# Minibinder design against the Listeria costaricensis Rad50 ATPase

The target was the DNA double-strand break repair Rad50 ATPase from Listeria costaricensis, possibly a single domain of it.

Target sequence: MDWNAHQIEQALLTNRREQNQAKDELEQIRREQNEQEWLEVDFKQMQQEEQALMELLRDGWQGGTATGFHYYLEDVQEEEHREWRKAIREKEETLNQQANQARNKLYDLEDQQRKLQKEITS

Starting minibinder: MEEELLKELEGIDLSEEDYELAKSIVELAVTGESSYTELIKILKDEARNSDNGEVIAIIYIIVRRIFFR

Folding the sequences together gives this model.
């Protein structure tokens, strides 16, 4: 085996390991994206339950103190909705950027593999 | 921590039943035995059957503090 063929074979082995690492990274990112989708569903259900409780409390408790309570909770819930939407948007953007980086790394590795394979066969 | 959270009930004229309700709900929340949404469902059921919405509202505020702060 000549020296050049041996070095190309070692580069192909390293390339394969790096491709597998990039694929594993993409799979992990997809799992995190799935978790985000479930968090959105759970958050919407939670909001519906909160709304139902607030309607019952408006019916069953009235007066000046109750009015203050309802204003307080409206303000806090609105702030929580804003914070939640911001956190979801930021996490989604981060995951998309990480997925793009991993995909680009995989494309570069696949291109490198094709070039190395040509060198062996030609 | 339960005692500190239950101090939000000070200044309210509570029956023993209402205090035991608050204590049980706070314990479920602190131990993680029930989720926030499950506790909201419990509070909904209590609100339907109770004339004392002030107690239910304060318990709800306490539950929110456990899960969001």
């Amino acid at each position: 085996m000549d020296w050049n063929a041996h070095q190309i074979e070692q580069a192909l082995l390293t390339n394969r390991r790096e491709q597998n690492q990039a694929k594993d990274e993409l799979e992990q990112i997809r799992r995190e994206q799935n978790e985000q989708e479930w968090l959105e569903v759970d958050f919407k259900q939670m909001q519906q339950e909160e709304q139902a409780l607030m309607e019952l409390l408006r019916d069953g408790w009235q007066g000046g103190t109750a009015t203050g309570f309802h204003y307080y909770l409206e303000d806090v819930q609105e702030e929580e909705h804003r914070e939640w939407r911001k956190a979801i948007r930021e996490k989604e953007e981060t995951l998309n950027q990480q997925a793009n980086q991993a995909r680009n790394k995989l494309y570069d590795l696949e291109d490198q593999q094709r070039k190395l394979q040509k060198e062996i066969t030609s | 921590m339960e005692e500190e959270l239950l101090k939000e009930l000070e200044g309210i004229d509570l029956s023993e039943e209402d205090y035991e309700l608050a204590k049980s709900i706070v314990e479920l929340a602190v131990t993680g035995e029930s989720s926030y949404t499950e506790l909201i469902k419990i509070l909904k059921d209590e609100a339907r059957n109770s004339d004392n919405g002030e107690v239910i509202a304060i318990i709800y505020i306490i539950v929110r503090r456990i899960f969001f702060r």

Every structure and outcome here was predicted, and none was measured.

## Round 1: Tyr36→Trp and Ile40→Leu

With Tyr36→Trp and Ile40→Leu in helix 3, the binder ranked lower than its parent, the starting design. Trp36 still touched the target's Met46 but lost tyrosine's hydrogen bond to Glu50, while Leu40 shifted off the target's Leu53. The binder's Tyr60 also lost its hydrogen bond to the target's Gln77. Either mutation could have been responsible.

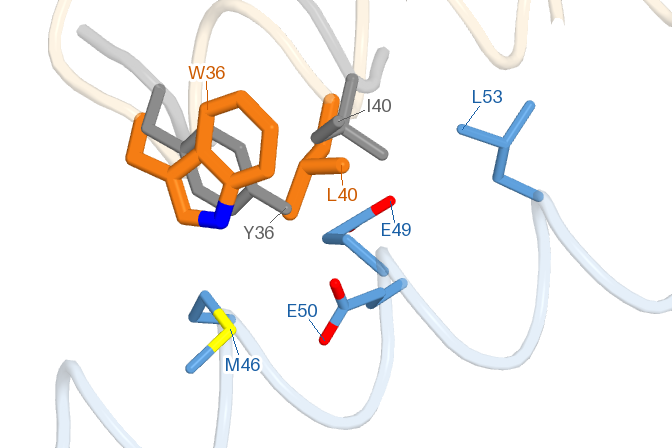
Tyr36→Trp and Ile40→Leu beside Met46, Glu49, Glu50 and Leu53, with old side chains gray, new ones orange and target residues blue. Only one of the repeated predictions is pictured each time, with dashes for its possible hydrogen bonds; the text follows the consensus of the predictions, so the two can differ.

## Round 2: Arg64→Met

Arg64→Met, in helix 4, left the ranking about unchanged and was not kept. Salt bridges to the target's Glu50 and Glu80 gave way to packing against Val76 and Gln77, apparently an even trade.

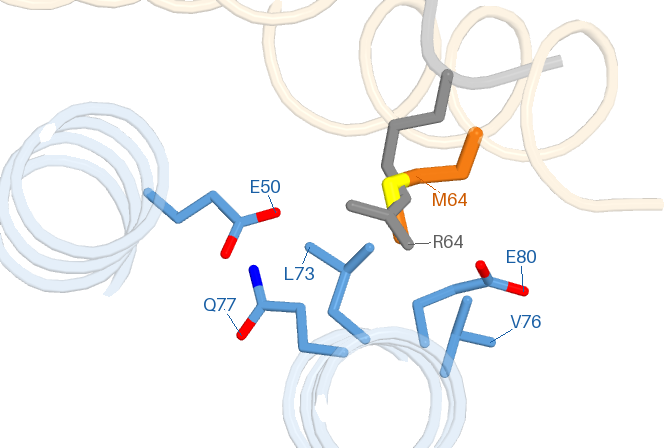
Arg64→Met with the target's Glu50, Val76, Gln77 and Glu80.

## Round 3: Ile58→Tyr

Ile58→Tyr ranked higher and became the parent. Isoleucine at this helix 4 position had made no consistent contact, whereas tyrosine reached the target's Trp61 and Phe69. Its larger ring probably helped by covering these aromatic side chains.

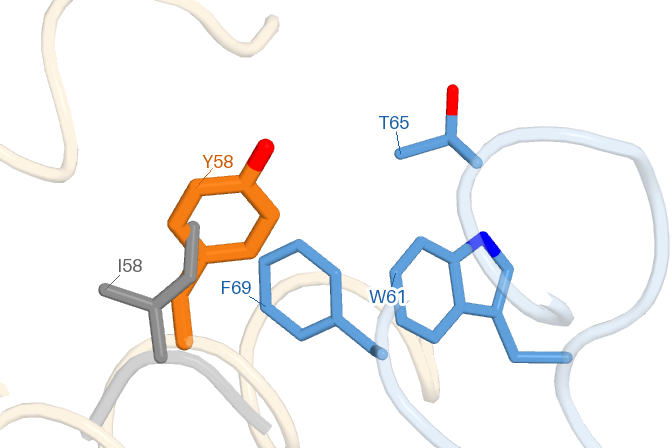
Ile58→Tyr with the target's Trp61 and Phe69.

## Round 4: Gly53→Ser and Arg64→Met

Together, Gly53→Ser and Arg64→Met ranked higher, and both were carried forward. Glycine had only grazed the target, but Ser53 rested against its Leu57 and Gly60 and may also have steadied helix 4. Met64 again traded salt bridges for packing, now including the target's Leu73. Methionine alone had been neutral on the earlier parent, which points to serine without isolating it.

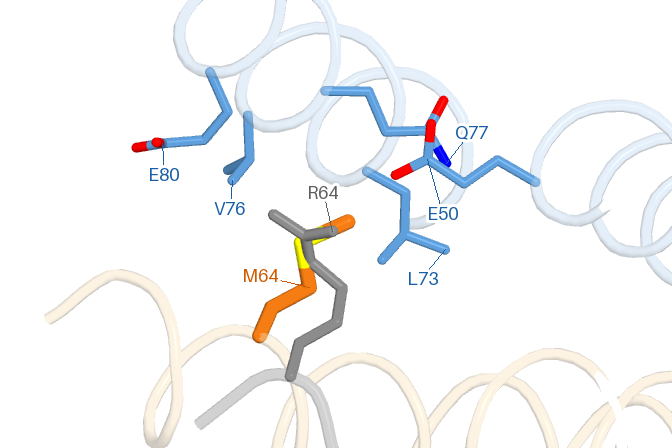
Arg64→Met with the target's Leu73, Val76 and Gln77.

## Round 5: Glu54→Met

The binder carrying Glu54→Met ranked level with the parent, which stayed in place. Both side chains lay against the target's Trp61, suggesting that this contact did not depend on charge.

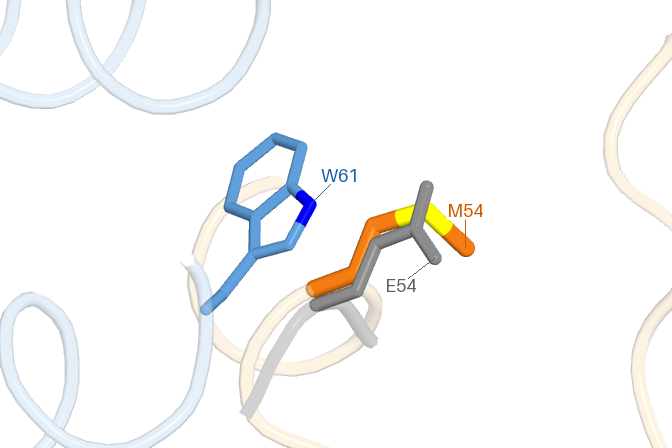
Glu54→Met with the target's Trp61.

## Round 6: Tyr36→Asn and Ser53→Arg

Combining Tyr36→Asn with Ser53→Arg gave a design that ranked far lower. The shorter Asn36 lost contact with the target's Glu50. Arg53 kept serine's partners, but the binder's Ala57 and Tyr58 came away from the target's Trp61. A lost hydrogen bond and crowding by arginine were both plausible causes.

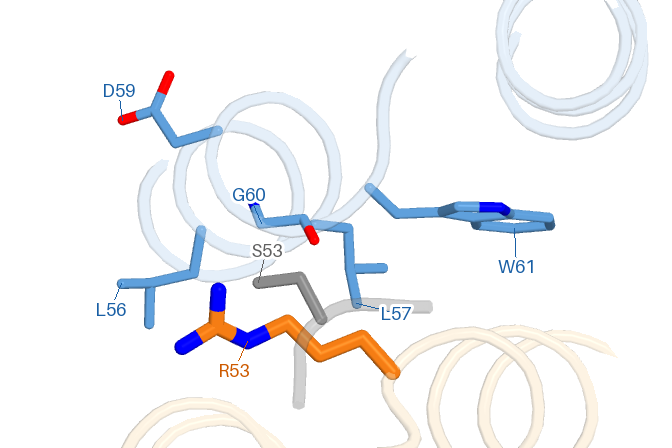
Ser53→Arg with the target's Leu57, Gly60 and Trp61.

## Round 7: Arg48→Gln and Glu54→Gln

Arg48→Gln with Glu54→Gln ranked about the same, and neither was retained. Gln48 settled against the target's Leu56, which arginine had only brushed, and Gln54 preserved the contact with its Trp61. Neither charge appeared important.

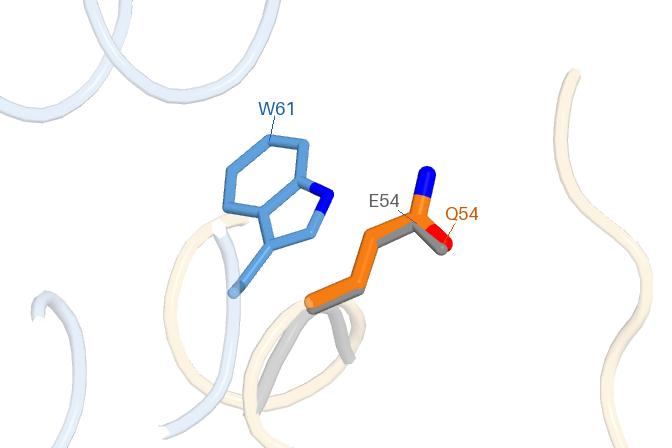
Glu54→Gln with the target's Trp61.

## Round 8: Ile40→Val and Leu43→Ala

The pair Ile40→Val and Leu43→Ala ranked far lower. Both original helix 3 residues had packed against the target's Leu53, with Ile40 also touching Glu49. The variant could not be placed reliably on the target, so its contacts were unknown. Shortening both may have removed too much hydrophobic surface or loosened the binder's fold.

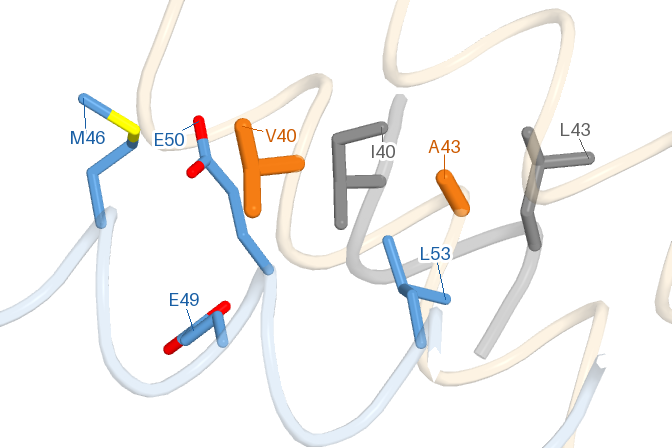
Ile40→Val and Leu43→Ala with the target's Glu49 and Leu53.

## Round 9: Ile56→Arg

On its own, Ile56→Arg ranked far lower. Isoleucine in helix 4 had fitted against the target's Leu57, which arginine scarcely reached, and the binder's Lys44 left the target's Ala52. A long, charged side chain was probably a poor substitute for compact hydrophobic packing.

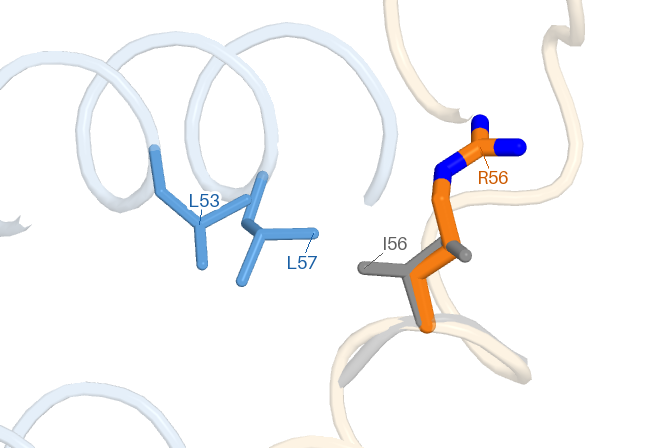
Ile56→Arg with the target's Leu53 and Leu57.

## Round 10: Glu54→Ala and Tyr60→Phe

Introducing Glu54→Ala and Tyr60→Phe produced a lower-ranking binder. Ala54 still touched the target's Trp61. Phe60 stayed on the target's Leu53 and Leu73 but lost its Met54 and, lacking a hydroxyl, the hydrogen bond to Gln77. Given the earlier tolerance at binder position 54, phenylalanine was the likelier cause.

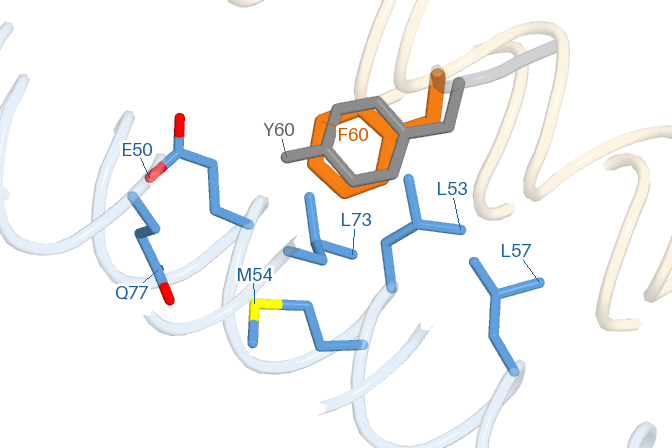
Tyr60→Phe with the target's Leu53, Met54, Leu73 and Gln77.

## Round 11: Arg48→Gln and Met64→Ile

No real change in rank followed Arg48→Gln and Met64→Ile, so the parent stood. Gln48 again met the target's Leu56. Ile64 kept Val76 but gave up Leu73 and Gln77, suggesting that methionine's extra reach across the target mattered little.

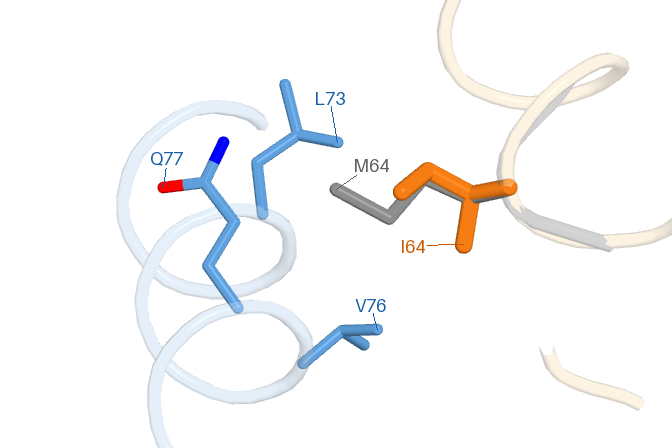
Met64→Ile with the target's Leu73, Val76 and Gln77.

## Round 12: Arg69→Gln

Arg69→Gln ranked alongside the parent and was set aside. At the binder's C-terminal tail, both residues only skimmed the target's Tyr72, so there was probably little to gain or lose.

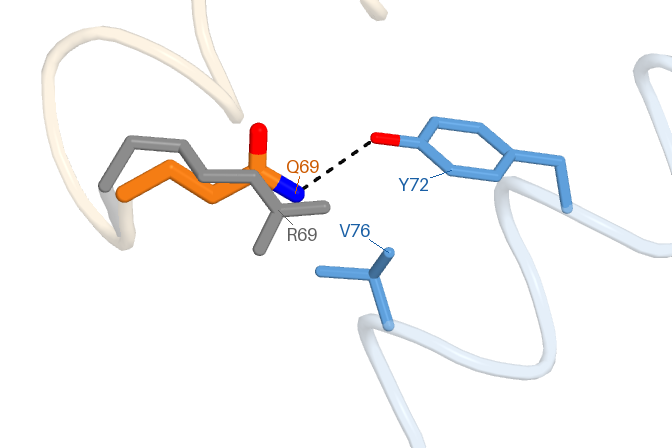
Arg69→Gln with the target's Tyr72 and Val76.

## Round 13: Tyr36→Arg and Arg69→Ile

Tyr36→Arg plus Arg69→Ile ranked lower. Arg36 replaced tyrosine's hydrogen bond with salt bridges to the target's Glu50 and Glu80, and Ile69 reached its Trp84. However, the binder's Tyr58 left the target's Trp61, and Tyr60 lost its hydrogen bond to Gln77. Those losses may have outweighed the new contacts.

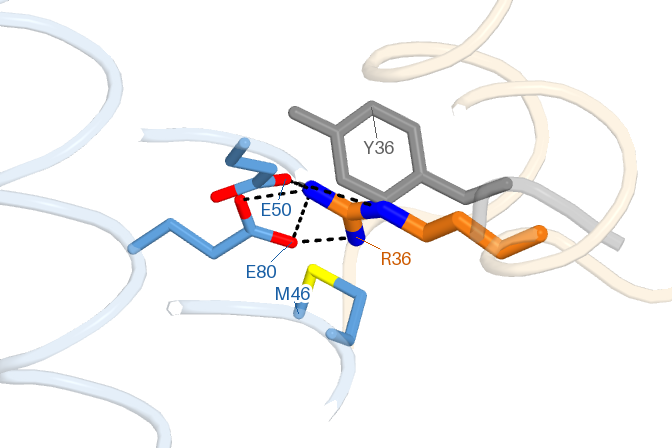
Tyr36→Arg with the target's Met46, Glu50 and Glu80.

## Round 14: Tyr36→Arg and Ile56→Phe

When Tyr36→Arg was paired with Ile56→Phe, the design ranked far lower. Arg36 formed the same salt bridges, and the binder's Tyr60 again lost its hydrogen bond. Phe56, like arginine before it, hardly met the target's Leu57. Although this mutation was not isolated, the site seemed to need isoleucine's shape as well as its hydrophobicity.

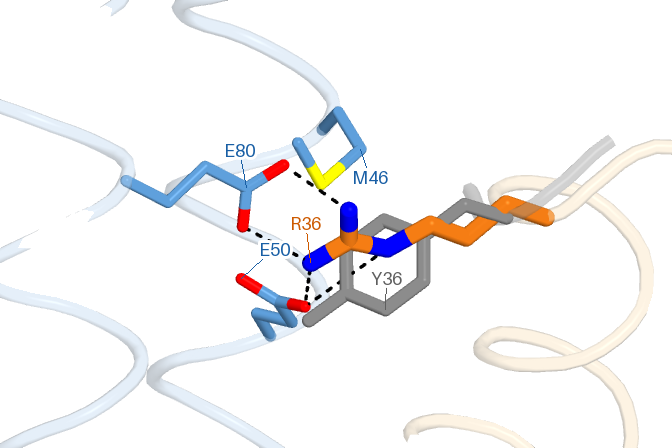
Tyr36→Arg with the target's Met46, Glu50 and Glu80.

## Round 15: Thr37→Tyr and Lys44→Met

The helix 3 mutations Thr37→Tyr and Lys44→Met ranked far lower together. Tyr37 kept the target's Met46, reached Glu49 and hydrogen-bonded to Gln45. Met44 added packing on the target's Leu56 but could not form lysine's salt bridge to Glu49, a residue that the binder's Lys41 also left. Removing these positive charges from beside the glutamate was a plausible cause, as was tyrosine's bulk.

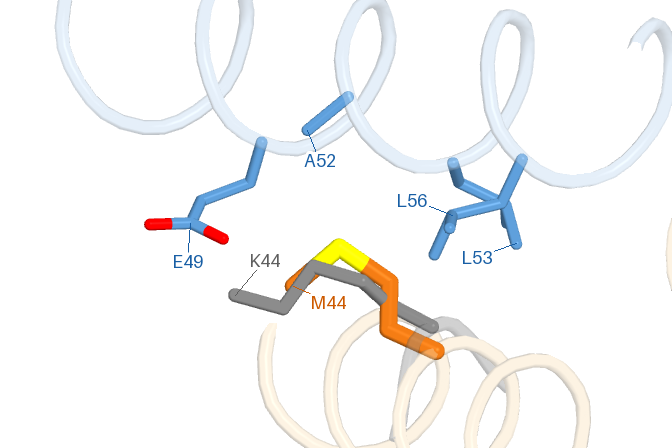
Lys44→Met with the target's Glu49, Ala52, Leu53 and Leu56.

## Round 16: Ala57→Glu

With Ala57→Glu in helix 4, the rank held roughly steady, and alanine was retained. Glutamate extended beyond the target's Trp61 to Leu57, Phe69 and Leu73, and hydrogen-bonded to the side chain and backbone of His70. The cost of burying a charge among hydrophobic residues may have cancelled these gains.

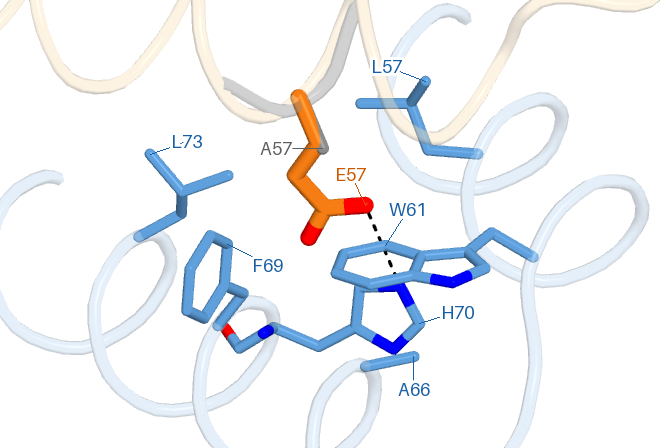
Ala57→Glu with the target's Leu57, Trp61, Phe69, His70 and Leu73.

## Round 17: Ile40→Val and Ile61→Ala

Ile40→Val with Ile61→Ala ranked higher, and both were kept. Val40 retained the target's Glu49 and Leu53 and added Glu50. Ala61 kept the target's Phe69 but released Tyr72 and Leu73, while the binder's Ala57 gained Phe69. Smaller side chains may have let the helices seat better, though the contacts did not clearly explain the gain. Valine's acceptance here cast suspicion on Leu43→Ala, or that particular pairing, in round 8.

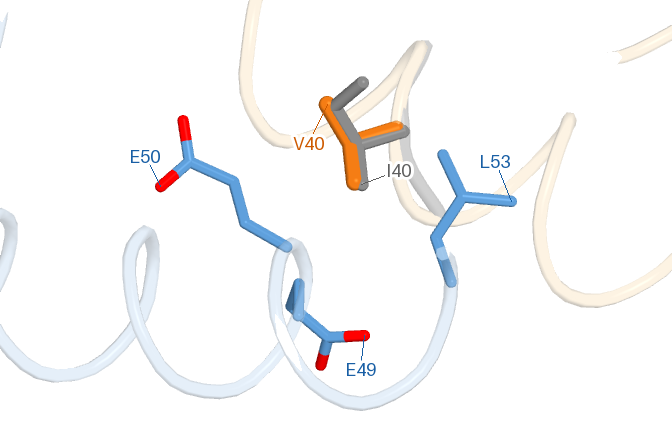
Ile40→Val with the target's Glu49, Glu50 and Leu53.

## The final design

The best design came from round 17 and carried Ile40→Val, Gly53→Ser, Ile58→Tyr, Ile61→Ala and Arg64→Met. It ranked far higher than the start, with a confidently predicted interface.

Final sequence: MEEELLKELEGIDLSEEDYELAKSIVELAVTGESSYTELVKILKDEARNSDNSEVIAYIYAIVMRIFFR

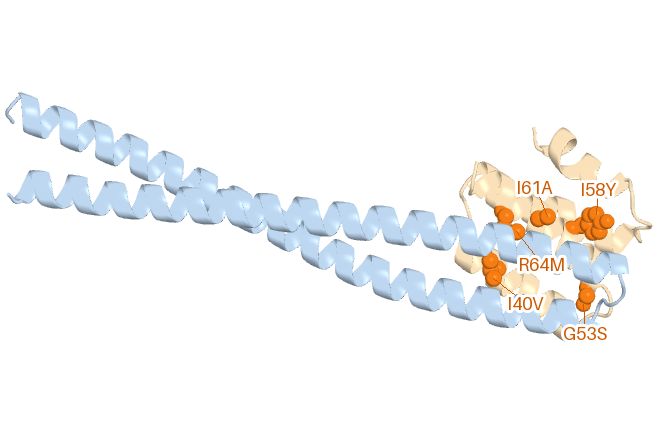
The final complex, with the target pale blue, the binder pale orange and side chains that differ from the start as orange spheres.

## What this target wants from a binder

The predictions favored hydrophobic packing by helices 3 and 4 along the target's Leu53, Leu57, Trp61, Phe69 and Leu73. The clearest binder preferences, each tested alone, were tyrosine at 58 against the target's aromatic residues and isoleucine at 56 against its Leu57. Paired mutations supported keeping Leu43 and using small residues at 53 and 61, with valine at 40.

They also favored retaining specific polar contacts: binder Tyr36 with target Glu50, Lys44 with Glu49, and Tyr60 with Gln77. Every design that replaced one of these binder residues ranked lower, although each carried another mutation. Binder positions 48, 54, 57, 64 and 69 tolerated substitution.

The changes to avoid, as modelled, were long or bulky residues at binder position 56, shortening positions 40 and 43 together, and anything that broke Tyr60's hydrogen bond. Extra salt bridges or hydrogen bonds were not enough to raise a design's rank.